# Reshaping an antibody's interface with a HEAT repeat protein

The surface covered by this antibody was a mix of helices and loops, with charged residues scattered among hydrophobic and aromatic ones. It belonged to a HEAT repeat domain-containing protein from Actinomycetes, and the sequence used here may be just one domain of that protein. The binder was an Fv, the paired variable domains of a heavy and a light chain.

Target: MKPEDQRVILDLVAYPGSAPRGTPEEVLRHFGADDGRALGLELLRGAVAERDGDQVEMALIVTDRFGLSPASLEPLITLCSADWHHAHEGIVSALGALHSPAAVPALQYLADWVPEYLDYDDSRAMGVKAVWALRRTPGPEAEEALRGLLASGSGIVREAAAKGLRSRGVSESEGM

Starting design: VH: EVQLQQSGPELVKPGASVKVSCKASGYSIIRSGLYWVKQNHGESLEWIAYIRIRFVSIFYNQKFQGKATVTLDKSSSTAFMHLNSLTSEDSAVYYCARYIHAFYFWGQGTLVTVSA VL: QAVVTQESALTTSPGETVTLTCRSSTGADEDDENFNWVQEKPDHLFSGLIGVFDVRIPGVPARFSGSLTGDKAVLTITGAQTEDEAIYFCALADRDVYVFGGGTKLTVL

This is the structural model for those sequences.
Amino acid sequence: MKPEDQRVILDLVAYPGSAPRGTPEEVLRHFGADDGRALGLELLRGAVAERDGDQVEMALIVTDRFGLSPASLEPLITLCSADWHHAHEGIVSALGALHSPAAVPALQYLADWVPEYLDYDDSRAMGVKAVWALRRTPGPEAEEALRGLLASGSGIVREAAAKGLRSRGVSESEGM
Amino acid sequence: EVQLQQSGPELVKPGASVKVSCKASGYSIIRSGLYWVKQNHGESLEWIAYIRIRFVSIFYNQKFQGKATVTLDKSSSTAFMHLNSLTSEDSAVYYCARYIHAFYFWGQGTLVTVSA
Amino acid sequence: QAVVTQESALTTSPGETVTLTCRSSTGADEDDENFNWVQEKPDHLFSGLIGVFDVRIPGVPARFSGSLTGDKAVLTITGAQTEDEAIYFCALADRDVYVFGGGTKLTVL
Repeated sequence: MKPEDQRVILDLVAYPGSAPRGTPEEVLRHFGADDGRALGLELLRGAVAERDGDQVEMALIVTDRFGLSPASLEPLITLCSADWHHAHEGIVSALGALHSPAAVPALQYLADWVPEYLDYDDSRAMGVKAVWALRRTPGPEAEEALRGLLASGSGIVREAAAKGLRSRGVSESEGM
Repeated sequence: EVQLQQSGPELVKPGASVKVSCKASGYSIIRSGLYWVKQNHGESLEWIAYIRIRFVSIFYNQKFQGKATVTLDKSSSTAFMHLNSLTSEDSAVYYCARYIHAFYFWGQGTLVTVSA
Repeated sequence: QAVVTQESALTTSPGETVTLTCRSSTGADEDDENFNWVQEKPDHLFSGLIGVFDVRIPGVPARFSGSLTGDKAVLTITGAQTEDEAIYFCALADRDVYVFGGGTKLTVL
């Protein structure tokens, strides 16, 4: 991905008290795109094809701003176990936002895996985030994944899984 | 073992500048987010700046734009905050704090005193 | 910017359960699970307690727990101890950054 493409995407990032440096419309014009969801999918697929880790991160900024196409599930699953990028926490968030039972195996994998670049994090932020994404994913597959994570070697992941199961039990009251 | 070691206290006159350092050990400073935080005399906390990982993106609280400038030295795993045009209102304790998904570790604080 | 509001002071006794609350001026949304709790002990000794998704930071005693109730973040200390006397700050996410509350001074008598 060219540096000017990255700059235009990074200009979408703003914080309270900071004016945004760019607009969603500017991003769409820059890429000649009519639809931001389609742009995000195209950028994810392009990143996979080129094994471009920086483009994965840029694509996730675009999908966060414009939303995810359901077709994004396919490249996100491919990226979840790839070791050539540093965007795994963002992939967890994107997979969770799809609310798709088809994402469950990927989320379960990410919940109990520590990529080398995240080995300094003894709070297991990626693992916890993946468990919470499973908690919010409908269907029995997510519950089975959470039960499997009760056997995690990480006490933090086990505790998060137990909380997630308890939360889903309360959410599934007799009226359903 | 993760530690954030800050530079020592500063006593300066109005109109001067000060540079506070925050050295990370036990991890590379580019692997997680870092906040600069001001603790006011009333013990309240205000975020000053946030350093986002990998692209060296620095975001400022608008209240501190023009007042604070943050830089990062990747090779020494050290962040710096420069405060300019100091007034008595800038007298405070300044912290760096490591953020992943929590304010995990804090530096010991740097007292800045601006006196006439 | 959001304003984050906490009780200014609370008093409890050893063995009691105490709750501290934290509210944003912008109100609650689905991302209110993005809250943090930080403890300040004497001589400006800051340490993290609770991160996002109620995760207790490694080394924090099990008596500390975080939750979200309605539009408030809540820190619960179940069986307070004398060493829990401290100032407790919450931080709530406002978009991509955290805004801190004014802190709650907890006294344990």

All the structures and binding effects described here were predicted by computer, and none was measured. Antibody residues carry the prefix H: (heavy) or L: (light) and are numbered sequentially along each chain, while target residues have no prefix. Each variant was built on the best design so far and compared with it.

## 1. H:S28P

Predicted binding was unchanged by H:S28P. The serine, in CDR-H1, had made no lasting contact with the target, whereas the proline rested against Y120. Proline's ring can sit well on an aromatic face, but here the new contact brought no net benefit, and framework residue H:Q62 lost touch with G17. The starting design stayed in place.

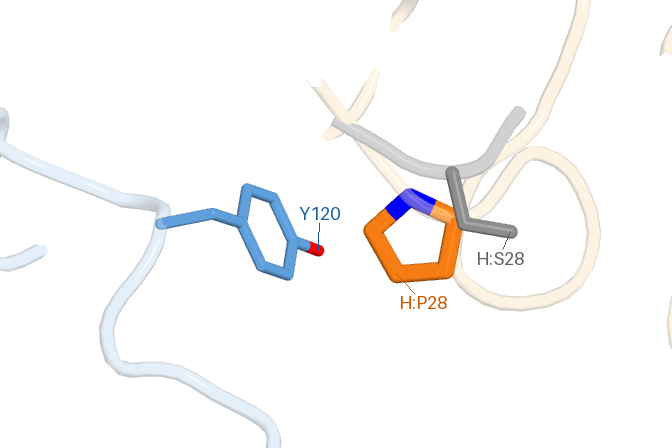
H:S28P beside target Y120, with the old side chain in gray, the new one in orange and target residues in blue. In every panel, a dashed line is a polar contact in that particular model; the text follows the consensus of the predictions, so the two can differ.

## 2. H:I58P + H:I100V + H:Y104F

The combination H:I58P + H:I100V + H:Y104F was predicted to bind more weakly. In CDR-H3, H:Y104 had hydrogen-bonded to D122 and leaned on S123, but phenylalanine, lacking the hydroxyl, only grazed D122. H:V100 kept isoleucine's contact with D121 and added Y120. Position H:58 in CDR-H2 had no stable contact in either form.

The whole antibody also shifted. L:P58 reached I156, while H:R31 lost its backbone hydrogen bond to Y120 and H:F55 left E57 and M58. Either the missing hydroxyl or a proline-constrained loop could have been responsible, and all three mutations were dropped.

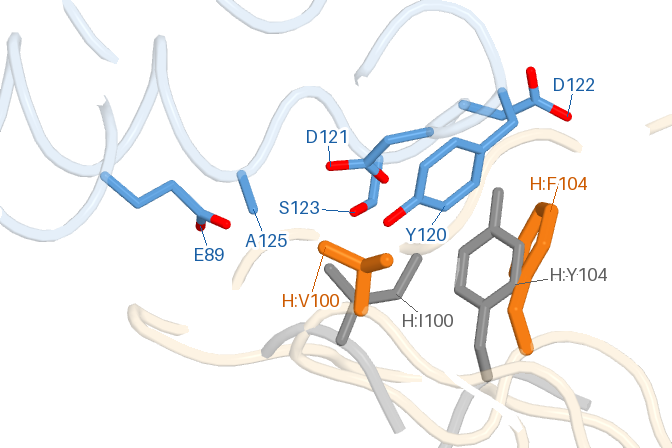
H:I100V and H:Y104F with target residues E89, Y120, D121, D122, S123 and A125.

## 3. L:F53Y + L:A93Q + L:D96E

With L:F53Y + L:A93Q + L:D96E, predicted binding improved. The tyrosine in CDR-L2 lay against V128, K129 and W132, just as phenylalanine had. In CDR-L3, L:D96 had only brushed A14, while the longer glutamate settled against V13. Position L:93 stayed clear of the target.

Elsewhere, H:R31 gained a hydrogen bond to the Y117 backbone and L:R95 met A14, though H:Q62 lost G17. Glutamate's extra reach may have helped, but no mutation was tested alone. All three were carried forward.

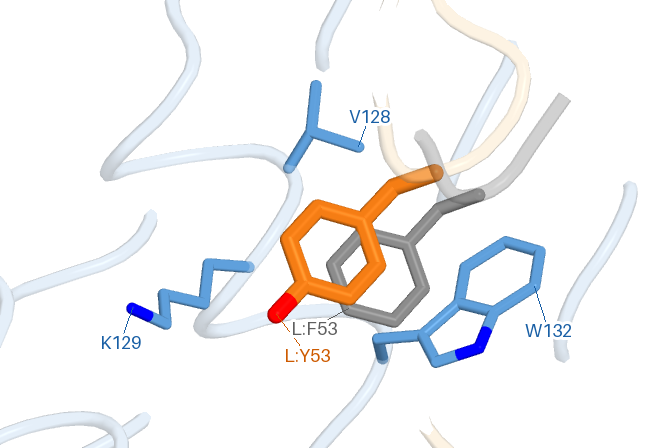
L:F53Y with target residues V128, K129 and W132.

## 4. H:R54S + L:Y53L + L:D94Q

Predicted binding was sharply reduced by H:R54S + L:Y53L + L:D94Q. Beforehand, H:R54 in CDR-H2 had formed salt bridges with D54 and E57, L:Y53 had covered V128, K129 and W132, and L:D94 had touched P16.

The variant could not be placed reliably on the target, so its contacts were unknown. Serine has neither the length nor the charge to replace arginine at an acidic patch, and leucine lacks tyrosine's broad, flat face. Either loss might have mattered. The variant was discarded.

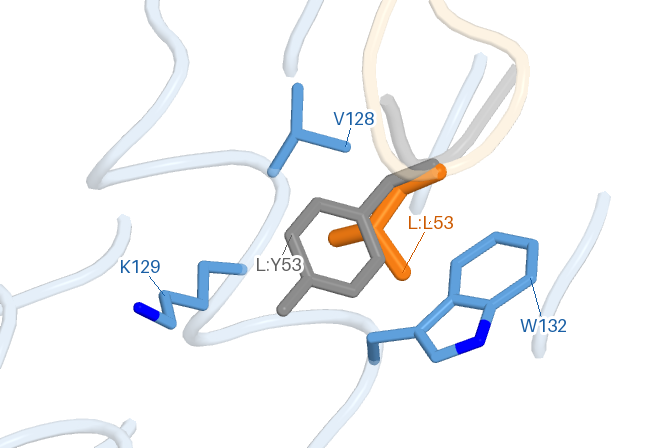
L:Y53L near target V128, K129 and W132, with the variant laid onto the earlier design's pose.

## 5. H:R31K + H:F59L

H:R31K + H:F59L was predicted to diminish binding. Lysine in CDR-H1 kept the contact and backbone hydrogen bond with Y120, but lost arginine's salt bridge to D119 and its hydrogen bond to the Y117 backbone. In CDR-H2, H:F59 had rested on V13 and Y15, and leucine held on to neither. The salt bridge from H:R54 to D54 also disappeared.

Both swaps looked conservative, yet lysine cannot spread hydrogen bonds as widely as arginine, and leucine covers less surface than phenylalanine. Neither was kept.

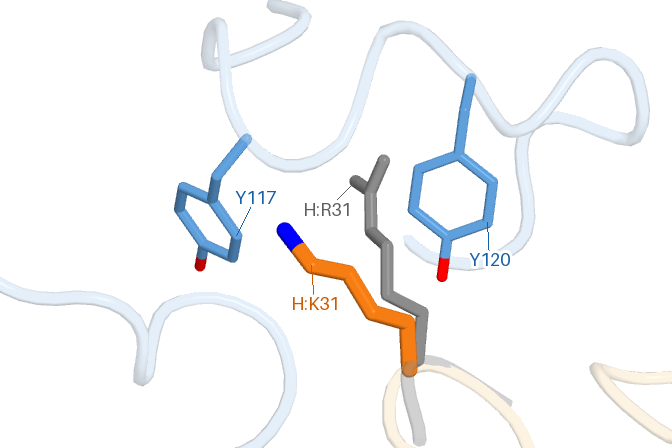
H:R31K with target Y117 and Y120, the old binder laid onto the new pose.

## 6. H:F55Y + L:E96D

The pair H:F55Y + L:E96D reduced predicted binding. H:F55 in CDR-H2 had spanned L10, D54, E57 and M58, while tyrosine retained only the hydrophobic L10 and M58. Returning L:96 to aspartate left it just skimming V13 and Y15, and H:Y104 lost a hydrogen bond to S123.

An awkwardly placed hydroxyl, the shorter acidic side chain, or both could have loosened the fit. The best design so far was retained.

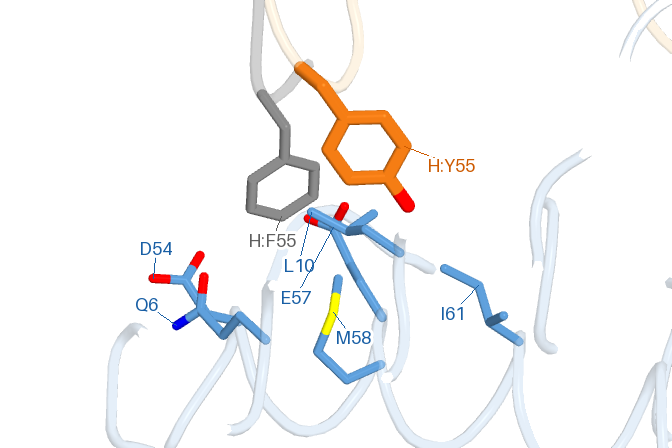
H:F55Y among target residues Q6, L10, D54, E57, M58 and I61.

## 7. L:V97S

L:V97S left predicted binding about where it was. Valine and serine both touched P16 from CDR-L3, which suggested that this contact did not need a hydrophobic side chain. Losing the H:Y104 hydrogen bond to S123 and the L:R95 contact with A14 carried no evident cost. Valine stayed.

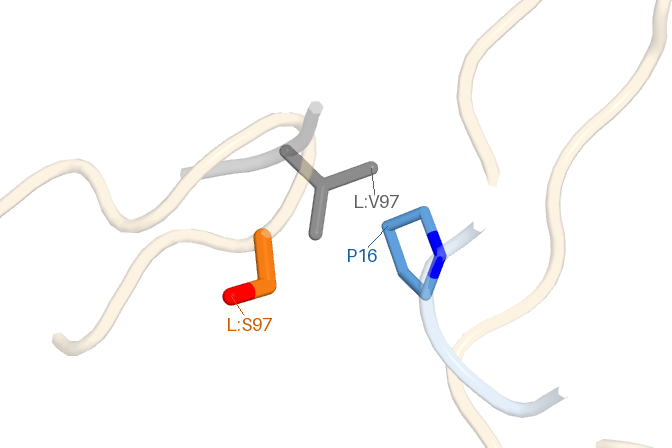
L:V97S next to target P16.

## 8. L:D94T

The single mutation L:D94T was predicted to boost binding. Aspartate in CDR-L3 had sat against P16, whereas threonine hardly reached it. Other contacts faded too: L:E33 with W132, L:R95 with A14, and L:V97 with P16.

These changes did not explain the gain. A neutral, branched residue may have suited the loop's own shape better, but that was only a guess. This variant became the best design so far.

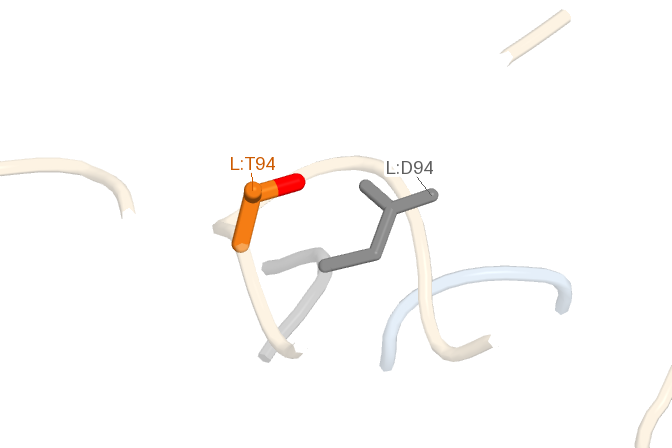
L:D94T with the old binder laid onto the new pose and no target residue close enough to be drawn.

## 9. H:R54Q + L:R56A + L:P58T

H:R54Q + L:R56A + L:P58T was predicted to bind far more weakly. It removed the arginine that paired with D54 and E57, along with a CDR-L2 arginine that paired with E159 and a proline that rested on D122 and S123. No trustworthy arrangement of the complex emerged.

As in variant 4, a severe drop accompanied the loss of positive charge at H:54. That pointed to the arginine as an anchor, although other mutations came with it both times. None of the three was kept.

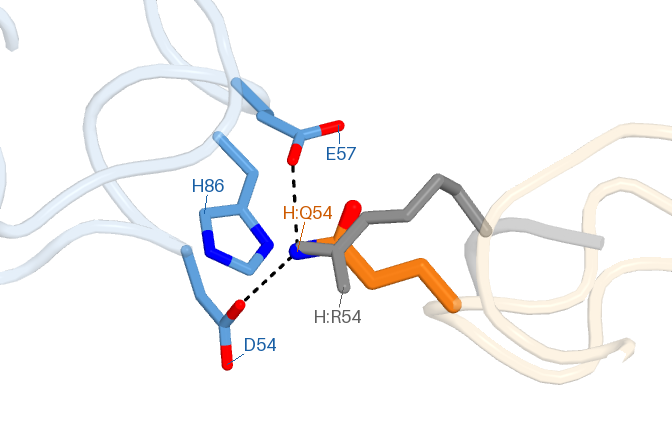
H:R54Q with target residues D54, E57 and H86.

## 10. H:F59I

On its own, H:F59I reduced predicted binding. Phenylalanine had touched both V13 and Y15, but isoleucine reached only Y15. New contacts from H:R54 to H86 and from L:V97 to P16 did not compensate.

Together with the leucine in variant 5, this suggested that hydrophobicity alone was insufficient here, and that a broad ring was needed to span both target residues. Phenylalanine remained.

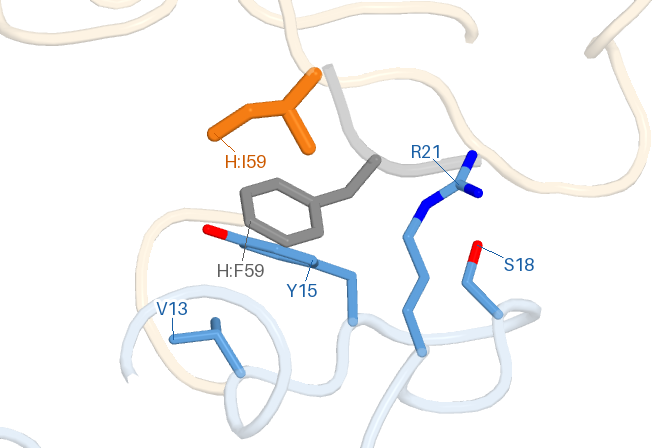
H:F59I with target residues V13, Y15, S18 and R21.

## 11. H:S57L

The H:S57L variant was predicted to bind more tightly. Serine in CDR-H2 had made no sustained contact, while leucine reached V13. Nearby, H:F59 extended its coverage to A14 and S18.

Leucine probably filled an empty space beside a hydrophobic part of the target, and may have helped seat the neighboring ring. The mutation was carried forward.

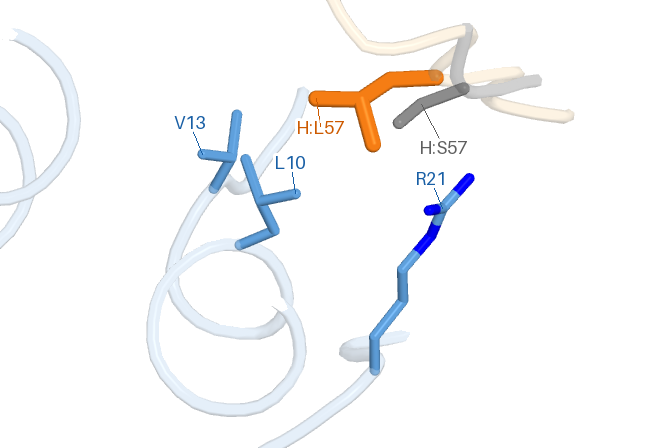
H:S57L with target residues L10, V13 and R21.

## 12. H:I58L

Predicted binding was essentially the same after H:I58L. By now, this CDR-H2 position hydrogen-bonded to R21 through its backbone, which leucine could do as well as isoleucine. The H:I100 contact with D121 and a backbone hydrogen bond between L:E96 and G17 were lost without apparent penalty. Isoleucine was retained.

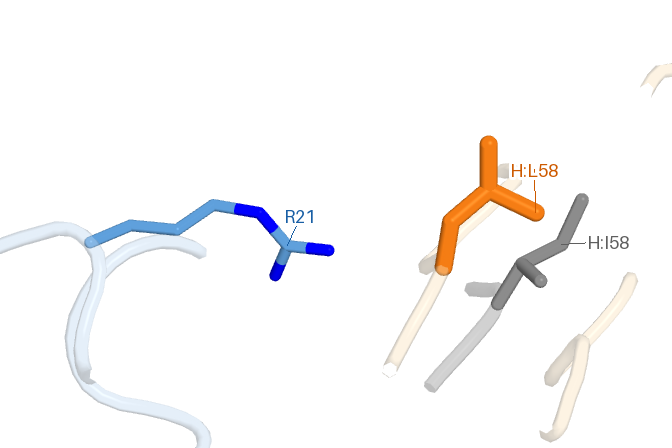
H:I58L beside target R21.

## 13. H:F55W + L:V55I

Together, H:F55W + L:V55I improved predicted binding. Tryptophan kept phenylalanine's contacts with L10, D54, E57 and M58 and added a hydrogen bond to E57. In CDR-L2, isoleucine kept valine's contact with V128 and also reached A125. H:R31 picked up H86, while H:I100 left D121 and L:Y53 left V128.

Tryptophan offers a large nonpolar face with a hydrogen-bond donor on its side, which may have suited this part-greasy, part-acidic patch better than the hydroxyl at the tip of tyrosine in variant 6. Isoleucine's extra carbon could equally have contributed. Both joined the best design so far.

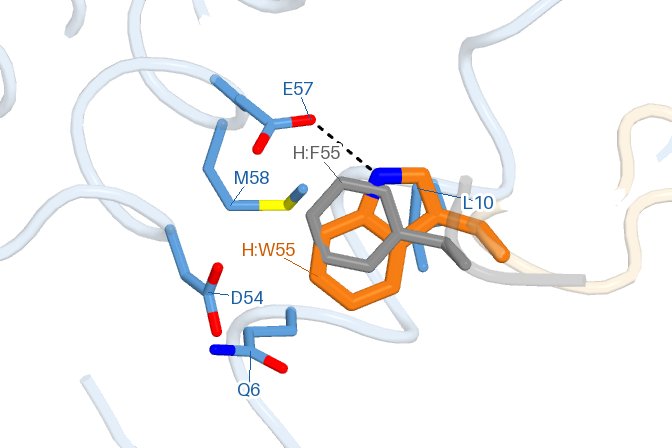
H:F55W among target residues Q6, L10, D54, E57 and M58.

## 14. L:Y98E

L:Y98E made no real difference to predicted binding. Tyrosine in CDR-L3 had been only fleetingly in touch with Y15 and P16, whereas glutamate lay against Y15 and hydrogen-bonded to it. Meanwhile, L:G66 lost a backbone hydrogen bond to K163. The two changes may have offset each other, or the cost of stripping water from a charged group may have canceled the new bond. Tyrosine stayed.

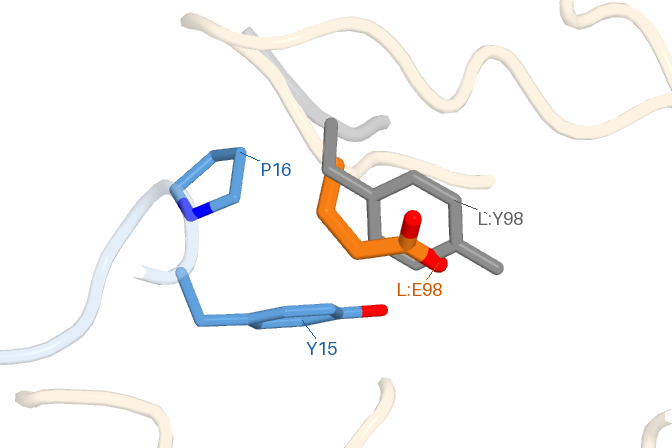
L:Y98E with target Y15 and P16.

## 15. H:Y50I + H:R52K

With H:Y50I + H:R52K, both in CDR-H2, predicted binding held steady. Isoleucine preserved tyrosine's contact with Y15. Position H:52 remained peripheral, with arginine grazing V13 and lysine grazing Y15. Unlike H:59, position H:50 seemed able to do without a ring, at least in this pairing. The mutations were not adopted.

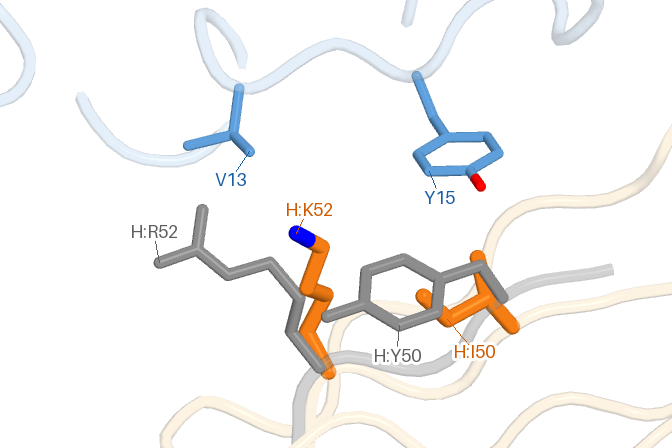
H:Y50I and H:R52K with target V13 and Y15.

## 16. H:L57Y

H:L57Y was predicted to diminish binding greatly. Leucine had nestled against L10 and V13. Tyrosine kept L10 but lost V13, instead lying along R21 and hydrogen-bonding to D11 and R21. H:R54 gained a contact with E57, but H:R31 left H86, H:F59 left A14, and L:Y53 lost its backbone hydrogen bond to W132.

The new hydrogen bonds looked attractive, yet the losses reached across both chains, suggesting that the bulkier ring disturbed how the antibody sat. Serine had apparently been too small for this site and tyrosine too large or too polar. Leucine was kept.

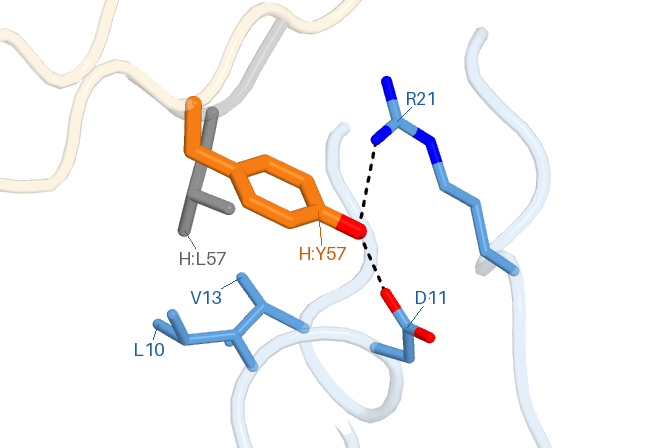
H:L57Y with target residues L10, D11, V13 and R21.

## The final design

The best design overall was variant 13, which was predicted to bind much more tightly than the start and had a confidently modelled interface. It carried H:F55W + H:S57L + L:F53Y + L:V55I + L:A93Q + L:D94T + L:D96E.

Final design: VH: EVQLQQSGPELVKPGASVKVSCKASGYSIIRSGLYWVKQNHGESLEWIAYIRIRWVLIFYNQKFQGKATVTLDKSSSTAFMHLNSLTSEDSAVYYCARYIHAFYFWGQGTLVTVSA VL: QAVVTQESALTTSPGETVTLTCRSSTGADEDDENFNWVQEKPDHLFSGLIGVYDIRIPGVPARFSGSLTGDKAVLTITGAQTEDEAIYFCALQTREVYVFGGGTKLTVL

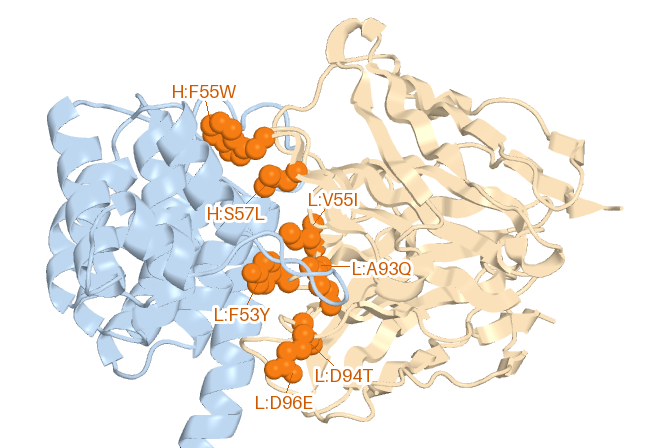
The final complex, with the target in pale blue, the binder in pale orange and side chains that differ from the start as orange spheres.

## What the predictions favor on this target

The clearest preferences lay in CDR-H2, facing the target's N-terminal stretch and the acidic patch beside it. The predictions favored a medium-sized aliphatic residue at H:57 against L10 and V13, and an aromatic ring at H:59 across V13, A14, Y15 and S18. Evidence from combined mutations also supported arginine at H:54 for D54 and E57, and tryptophan at H:55 over L10, E57 and M58.

Around that core, the final model used arginine at H:31, now paired with E57 and H86, and tyrosine at H:104, hydrogen-bonded to S123. The light chain placed an aromatic at L:53 against K129 and W132, and an aliphatic at L:55 against A125 and V128. It also matched charges, pairing L:D31 with R136, L:D54 with K163 and L:R95 with D64. Threonine was preferred to aspartate at L:94, for reasons that remained unclear. Positions H:28, H:50, H:52, L:97 and L:98 tolerated the substitutions tried, as did H:58 with leucine.

The predictions argued against removing the charge at H:54, replacing the ring at H:59 with a branched side chain, or putting tyrosine at H:57. They favored side chains that fit the available surface while preserving neighboring contacts, and an extra hydrogen bond alone was no guarantee of tighter predicted binding.